# Refining a minibinder against unc-89

The target was the muscle M-line assembly protein unc-89 from *Folsomia candida*.

Target sequence: MNTFSGFSSLILVLMVGGAWSHNCSNVVEIESQGLLNYLANVSFIAPHNFSGEWVMDMATDVEFTFLGGWSIWISNNPTQGKALFRSRKDDVEIKKGDLVTFRFRISWFKGEPQPEVISLVWDGVEICADNGKTVKDIKASRARRTLDNNRQSRGGHRRRMRLNVN

Starting 90-residue minibinder: MSPEKLAFLAEFREQLQQMYDALEEQSEEPFDPANLTDDQIEQFLSFIRRFLRRNGLTADEALEYLDAEDGPRTEAARFFRALVERVRAE

Predicted complex (target, then binder):
């Protein structure tokens, strides 16, 4: 006589609403993965009202070679995994609670690990952080990352880059 | 030029093209490399310097490759050549 009591597998789904200290994976979504680059969307809720030209500081875990974006100006220190984004418009109006978004494309050298965003600070406010890691602290772990073998097709479609040529 | 250097220079050209295409994709106006900002130009120059040094290549070798593969056929090709010339002049 065989009594089988079926154990239901308890699938425990922990829904962690990381509202207090967001990992940057909750803010940065890779939209398109290439062999040596990716296109990312940055999306976050404005923590306060803002008027003017906003500034966002970004850090990545490893160095990169090139960074471009839509509706933003970029200055960067790619060997240090750092970038400064500024809104192209200098008269942006944002209300607390608004969804703020922009896109960037980032590239790296063949044979090097893919950069991941580990810090975003918008107008002096931390939007996300990867547990206080820095570029220096994280470069020691880059050997654990695997080069993505996906080949990206050349994309040529549009966002216009606004230039202020005097 | 050795097969190894030719492979590196092909990678170099491909990555320059990907950077150029990304800026074109991001442009709100018809794309014109003459209108790039100093920061955008510096990204190209920084990449060129780092790629050449990393792989033991000279600006002369890069120019020879670009002239042989592209010539002055496209605006991108002329732009890349001008940037490598600028690096060579450093």
């Amino acid at each position: 006589m065989n009594t089988f009591s079926g154990f239901s597998s308890l699938i425990l789904v922990l829904m962690v609403g990381g509202a207090w200290s967001h990992n940057c994976s909750n803010v940065v979504e890779i939209e398109s993965q290439g062999l040596l680059n990716y296109l990312a969307n940055v999306s976050f809720i404005a923590p306060h009202n803002f008027s003017g030209e906003w500034v966002m500081d970004m850090a990545t875990d490893v160095e990169f070679t090139f960074l471009g974006g839509w509706s933003i100006w970029i200055s960067n220190n790619p060997t240090q995994g750092k970038a400064l984004f500024r809104s192209r418009k200098d008269d942006v109006e944002i209300k607390k609670g608004d969804l703020v978004t922009f896109r960037f494309r980032i590239s790296w050298f063949k044979g090097e690990p893919q950069p991941e965003v580990i810090s975003l600070v918008w107008d002096g406010v931390e939007i996300c952080a990867d547990n206080g890691k820095t570029v220096k602290d994280i470069k020691a772990s880059r050997a654990r990352r695997t080069l993505d073998n996906n080949r990206q097709s050349r994309g040529g479609h549009r966002r216009r880059m606004r230039l202020n040529v005097n | 030029m050795s097969p190894e250097k030719l492979a590196f220079l092909a990678e170099f050209r491909e990555q320059l093209q990907q950077m150029y295409d990304a800026l074109e994709e991001q442009s709100e106006e018809p794309f014109d490399p003459a209108n790039l900002t100093d920061d955008q130009i510096e990204q190209f120059l920084s990449f060129i310097r780092r790629f050449l040094r990393r792989n033991g290549l000279t600006a002369d070798e890069a120019l020879e490759y670009l002239d042989a593969e592209d010539g002055p056929r496209t605006e991108a090709a002329r732009f890349f050549r001008a940037l490598v010339e600028r690096v060579r002049a450093e």

The site spanned several strands and their neighbouring loops, where the target's aromatic Phe66, Trp70 and Phe109 lay among polar and charged residues. The binder met it mainly with helices 1 and 2. All structures and binding effects here were computed, not measured. Each round was compared with the best design so far, called the reference.

## Round 1: Gln15Arg

In simulations, the Gln15Arg variant was predicted to bind far less favorably than the reference. On helix 1, glutamine had only grazed the target. Arginine reached target Phe109, but the binder shifted and its Arg54 stopped packing against target Glu112. The longer, positive side chain may have disturbed an already occupied patch.

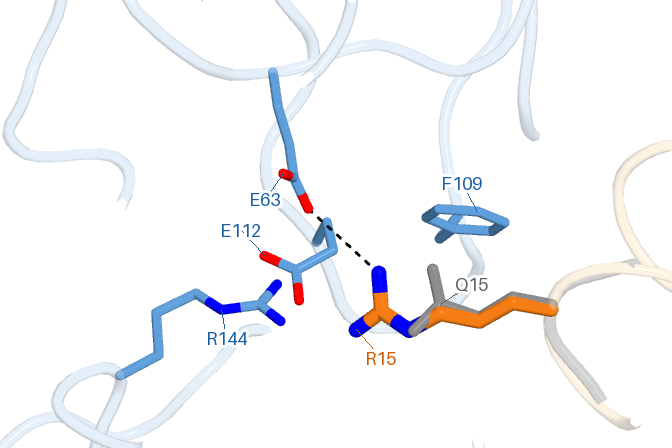
Gln15Arg near target Glu63, Phe109 and Glu112, with the old side chain overlaid in gray, the new one orange and target residues blue. Throughout, dashed lines are the polar contacts of just the one model drawn; a bond that most other predictions lack is treated as absent in the text.

## Round 2: Ser46Asp

With Ser46Asp, the complex was predicted to be more stable, and this variant became the reference. Both side chains on helix 2 merely brushed target Pro78. The binder repositioned, but the contacts did not explain the gain.

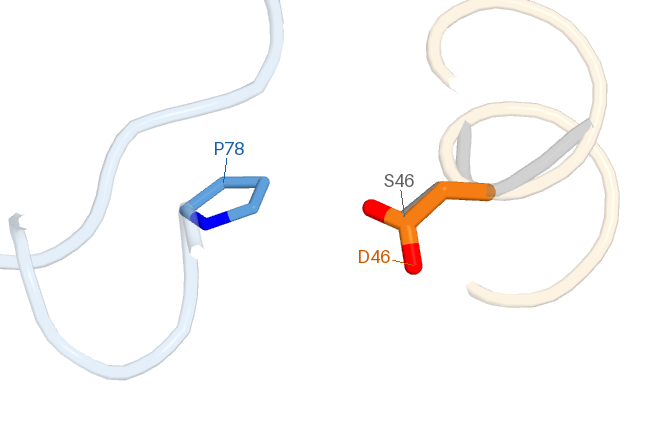
Ser46Asp beside target Pro78, with the old binder laid onto the new pose.

## Round 3: Glu28Asn

Following Glu28Asn, the target was expected to be bound far worse. This binder loop residue had hydrogen-bonded to target Ser71, whereas asparagine made no lasting contact. The shorter, neutral side chain probably could not sustain that bond.

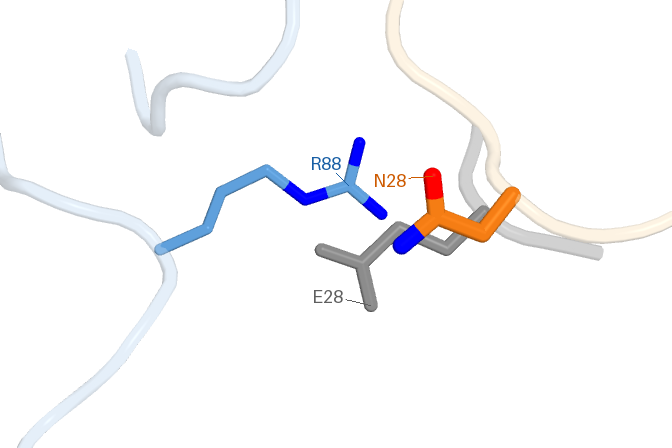
Glu28Asn near target Arg88, with the old binder laid onto the new pose.

## Round 4: Gln18Ile/Met19Asp

The Gln18Ile/Met19Asp variant was predicted to bind more favorably than the reference, and both helix 1 substitutions were carried forward. Position 18 remained at the fringe of target Asn37. Asp19 kept methionine's contact with target Phe66 and added a hydrogen bond to target Ser107, whose hydroxyl suits a carboxylate.

As the binder resettled, its Phe44 met target Phe66 and its Gln26 gained a backbone hydrogen bond to target Arg88. This round alone could not apportion the credit.

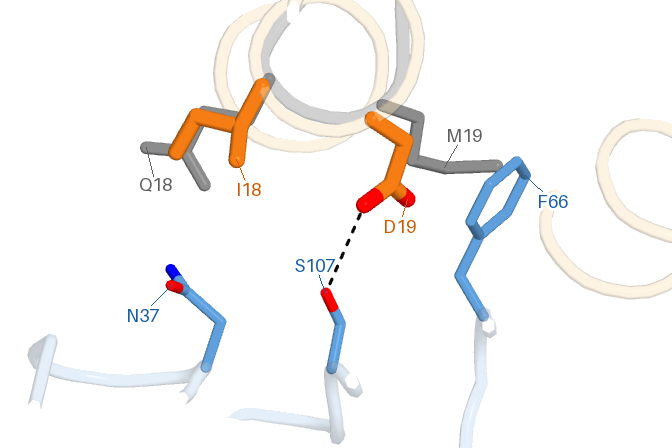
Gln18Ile/Met19Asp with target Asn37, Phe66 and Ser107.

## Round 5: Asp46Asn

With Asp46Asn, the modelled complex was about as stable as before, so Asp46 stayed. The faint contact with target Pro78 disappeared. Since a neutral amide did about as well, negative charge probably did not account for the gain in round 2.

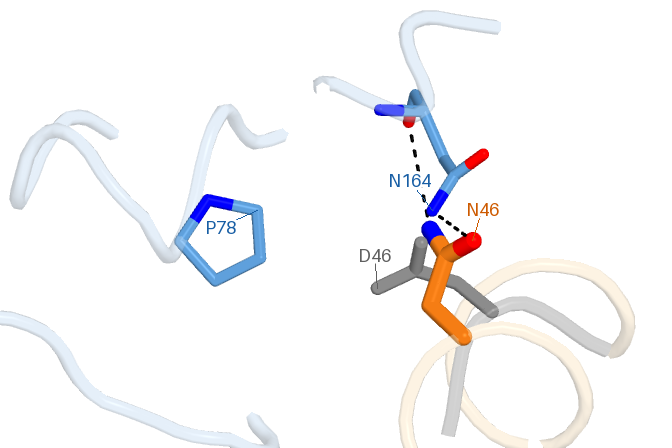
Asp46Asn with target Pro78 and Asn164.

## Round 6: Phe44Glu/Phe51Leu

After Phe44Glu/Phe51Leu, predicted binding was far worse. On helix 2, Glu44 gave up the packing against target Phe66, while Leu51 still touched target Phe109. The binder also lost both hydrogen bonds gained in round 4 and its Glu11 contact with target Lys110. Replacing a ring with a charge beside an aromatic surface was a plausible cause, though neither substitution was tested alone.

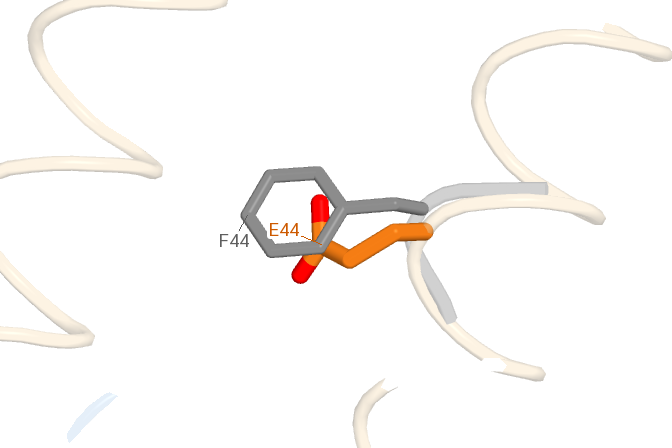
Phe44Glu, with the old binder laid onto the new pose and no target residue close enough to draw.

## Round 7: Glu11Ala

In the simulated complex, the Glu11Ala variant was computed to bind far less favorably. Glutamate on helix 1 had rested against target Lys110, and alanine made no steady contact. Binder Arg54 also lost its hydrogen bond to that lysine's backbone. A long acidic side chain may have helped align the binder with this target loop.

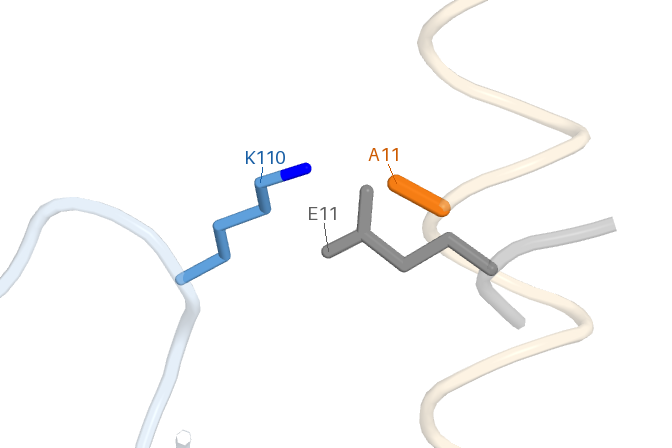
Glu11Ala beside target Lys110.

## Round 8: Gln26Met/Arg50Met

With Gln26Met/Arg50Met, the complex was expected to be far less stable, and the binder could not be placed reliably. Gln26 on helix 1 had lain against target Gly68, Gly69 and Trp70, hydrogen-bonding to the Gly69 backbone. Arg50 on helix 2 had formed a salt bridge with target Glu63 and a hydrogen bond to the backbone of target Phe64. Methionine offers length without those polar groups, so either loss could have mattered.

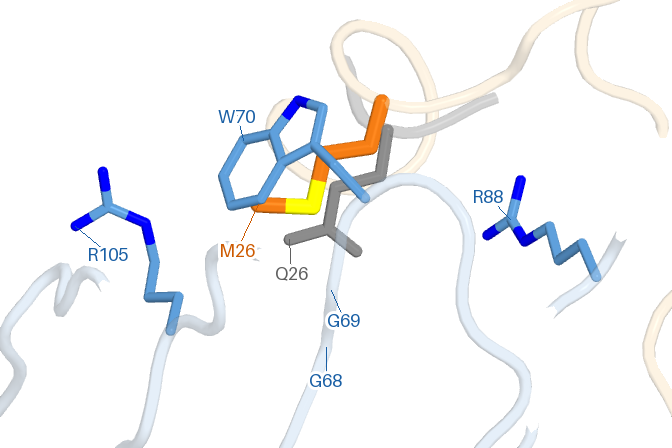
Gln26Met laid onto the earlier pose, near target Gly68, Gly69, Trp70 and Arg88.

## Round 9: Ala22Trp

Following Ala22Trp, the target was predicted to be bound better, making this the new reference. Alanine on helix 1 had scarcely reached target Arg105, whereas tryptophan packed against both it and target Trp70. The broad indole ring likely filled unused space, and its chemistry suits both aromatic and positively charged neighbours.

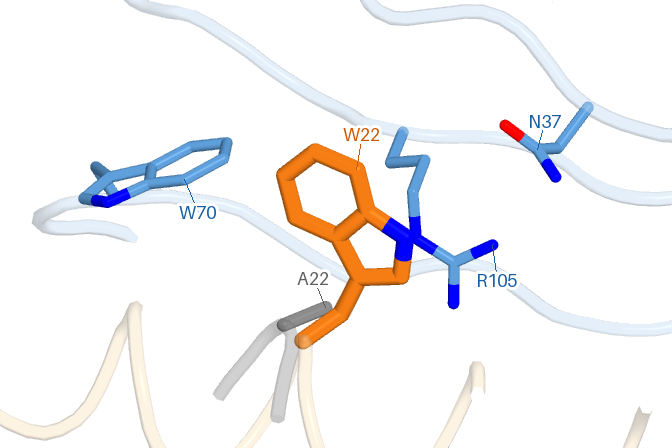
Ala22Trp with target Asn37, Trp70 and Arg105.

## Round 10: Arg50Ala

The Arg50Ala variant was predicted to bind far less favorably, with no dependable arrangement of the complex. Alanine could supply neither arginine's polar bonds to target Glu63 and Phe64 nor its reach to target Thr79 and Phe109. Unlike round 8, this isolated position 50 as important in the model.

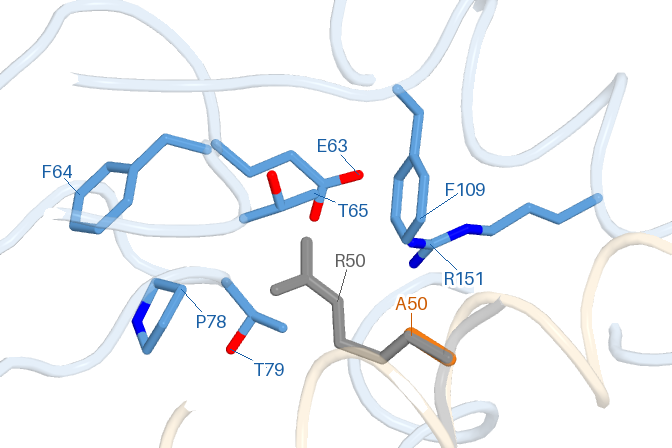
Arg50Ala laid onto the earlier pose, near target Glu63, Phe64, Thr79 and Phe109.

## Round 11: Ser27Val/Asp39Phe

Once the binder acquired Ser27Val/Asp39Phe, the computed complex was less stable. Val27, in a loop, picked up target Arg162, and Phe39 on helix 2 extended its contact from target Ser75 to Ile74 and Asn76. However, binder Leu23 left target Phe66, and binder Gln26 lost both hydrogen bonds. The added packing apparently failed to repay these losses.

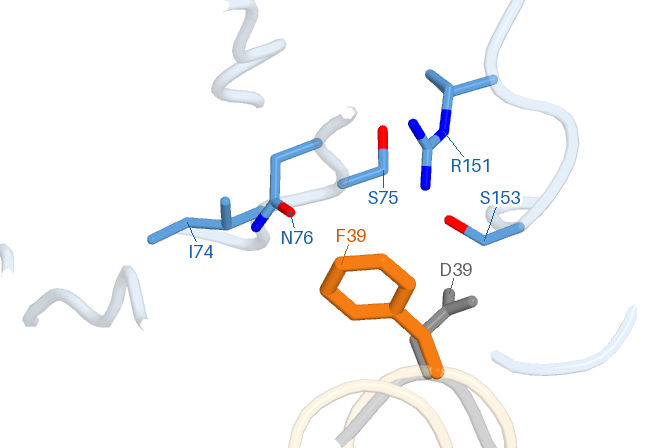
Asp39Phe near target Ile74, Ser75 and Asn76, with the old binder laid onto the new pose.

## Round 12: Asp19Met

After the reversion Asp19Met, modelled binding was far worse. Both residues packed against target Phe66, and the reference no longer showed the hydrogen bond to target Ser107, so that bond could not explain the difference.

Instead, binder Gln26 lost its bond to target Arg88, while binder Gln43 lost its packing against target Leu67 and its bond to target Asn76. Aspartate seemed to favor a better overall placement, supporting a role for it in round 4.

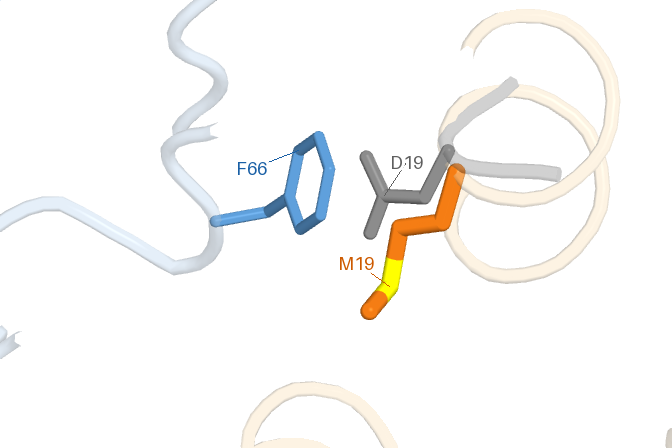
Asp19Met beside target Phe66, with the old binder laid onto the new pose.

## Round 13: Arg54Val

In simulations, the Arg54Val variant was predicted to bind far less favorably, and its position on the target was uncertain. Arginine on helix 2 had packed against target Phe109, hydrogen-bonded to the backbone of target Lys110 and formed a salt bridge with target Glu112. Short, nonpolar valine presumably could not replace this combination.

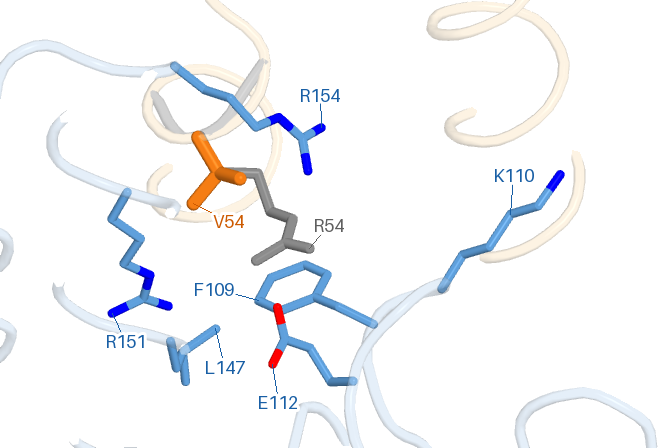
Arg54Val laid onto the earlier pose, near target Phe109, Lys110 and Glu112.

## Round 14: Ile18Trp/Gln43Met

With Ile18Trp/Gln43Met, the complex was predicted to be far less stable, and no trustworthy pose emerged. Ile18 had only skimmed target Asn37, whereas Gln43 on helix 2 had hydrogen-bonded to target Asn76 and the backbone of target Leu67. Losing that amide was a likely cost, but crowding by tryptophan could not be excluded.

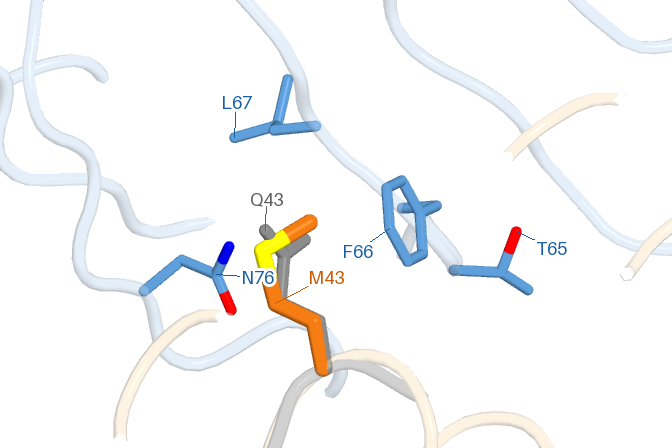
Gln43Met laid onto the earlier pose, near target Phe66, Leu67 and Asn76.

## Round 15: Asp39Thr/Gln40Val

Following Asp39Thr/Gln40Val, the target was expected to be bound worse. Thr39 still packed against target Ser75, while position 40 traded a marginal contact with target Trp73 for one with Phe66. Binder Trp22 gained target Leu39 and binder Glu28 regained its bond to target Ser71, but binder Gln26 lost its bond to target Arg88. These mixed changes gave no clear explanation, although two beta-branched residues may have suited helix 2 poorly.

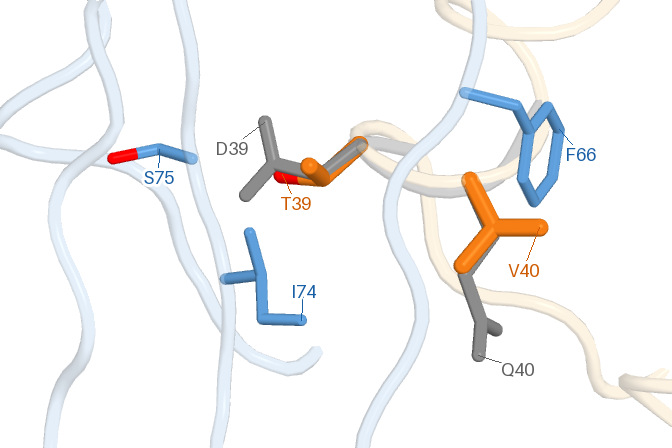
Asp39Thr/Gln40Val near target Phe66, Ile74 and Ser75, with the old binder laid onto the new pose.

## The final design

The best design came from round 9 and carried Gln18Ile/Met19Asp/Ala22Trp/Ser46Asp. It was predicted to bind far better than the start, with a confidently modelled interface.

Final sequence: MSPEKLAFLAEFREQLQIDYDWLEEQSEEPFDPANLTDDQIEQFLDFIRRFLRRNGLTADEALEYLDAEDGPRTEAARFFRALVERVRAE

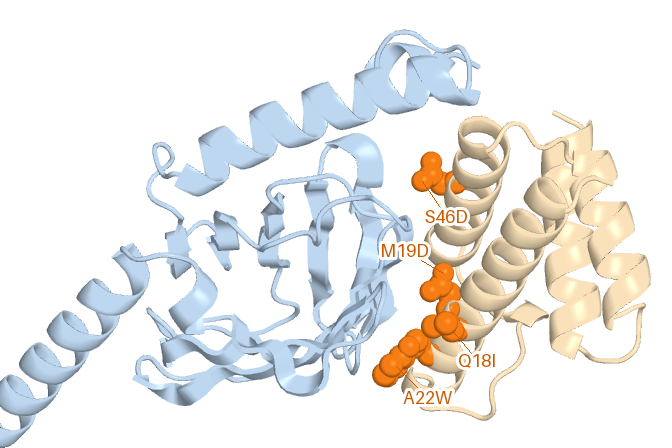
The final complex, with the target pale blue, the binder pale orange and the substituted side chains as orange spheres.

## What this target wants from a binder

On helix 2, the predictions favored arginine at 50 and 54, pairing with target Glu63 and Glu112 while packing against target Phe109. Binder Phe44, Phe47 and Phe51 covered the target's Phe66 and Phe109, and binder Gln26 and Gln43 hydrogen-bonded to its backbone. These rings and amides looked worth keeping, though none was tested alone.

On helix 1, the predictions favored a large aromatic at 22 against target Trp70 and Arg105, aspartate over methionine at 19, and glutamate over alanine at 11. At the edge of the interface, position 46 accepted aspartate or asparagine. Position 28 preferred glutamate to asparagine, although its hydrogen bond was absent from the final model.

The predictions argued against shortening the charged anchors, placing arginine at 15, or adding hydrophobic contact at the expense of existing hydrogen bonds.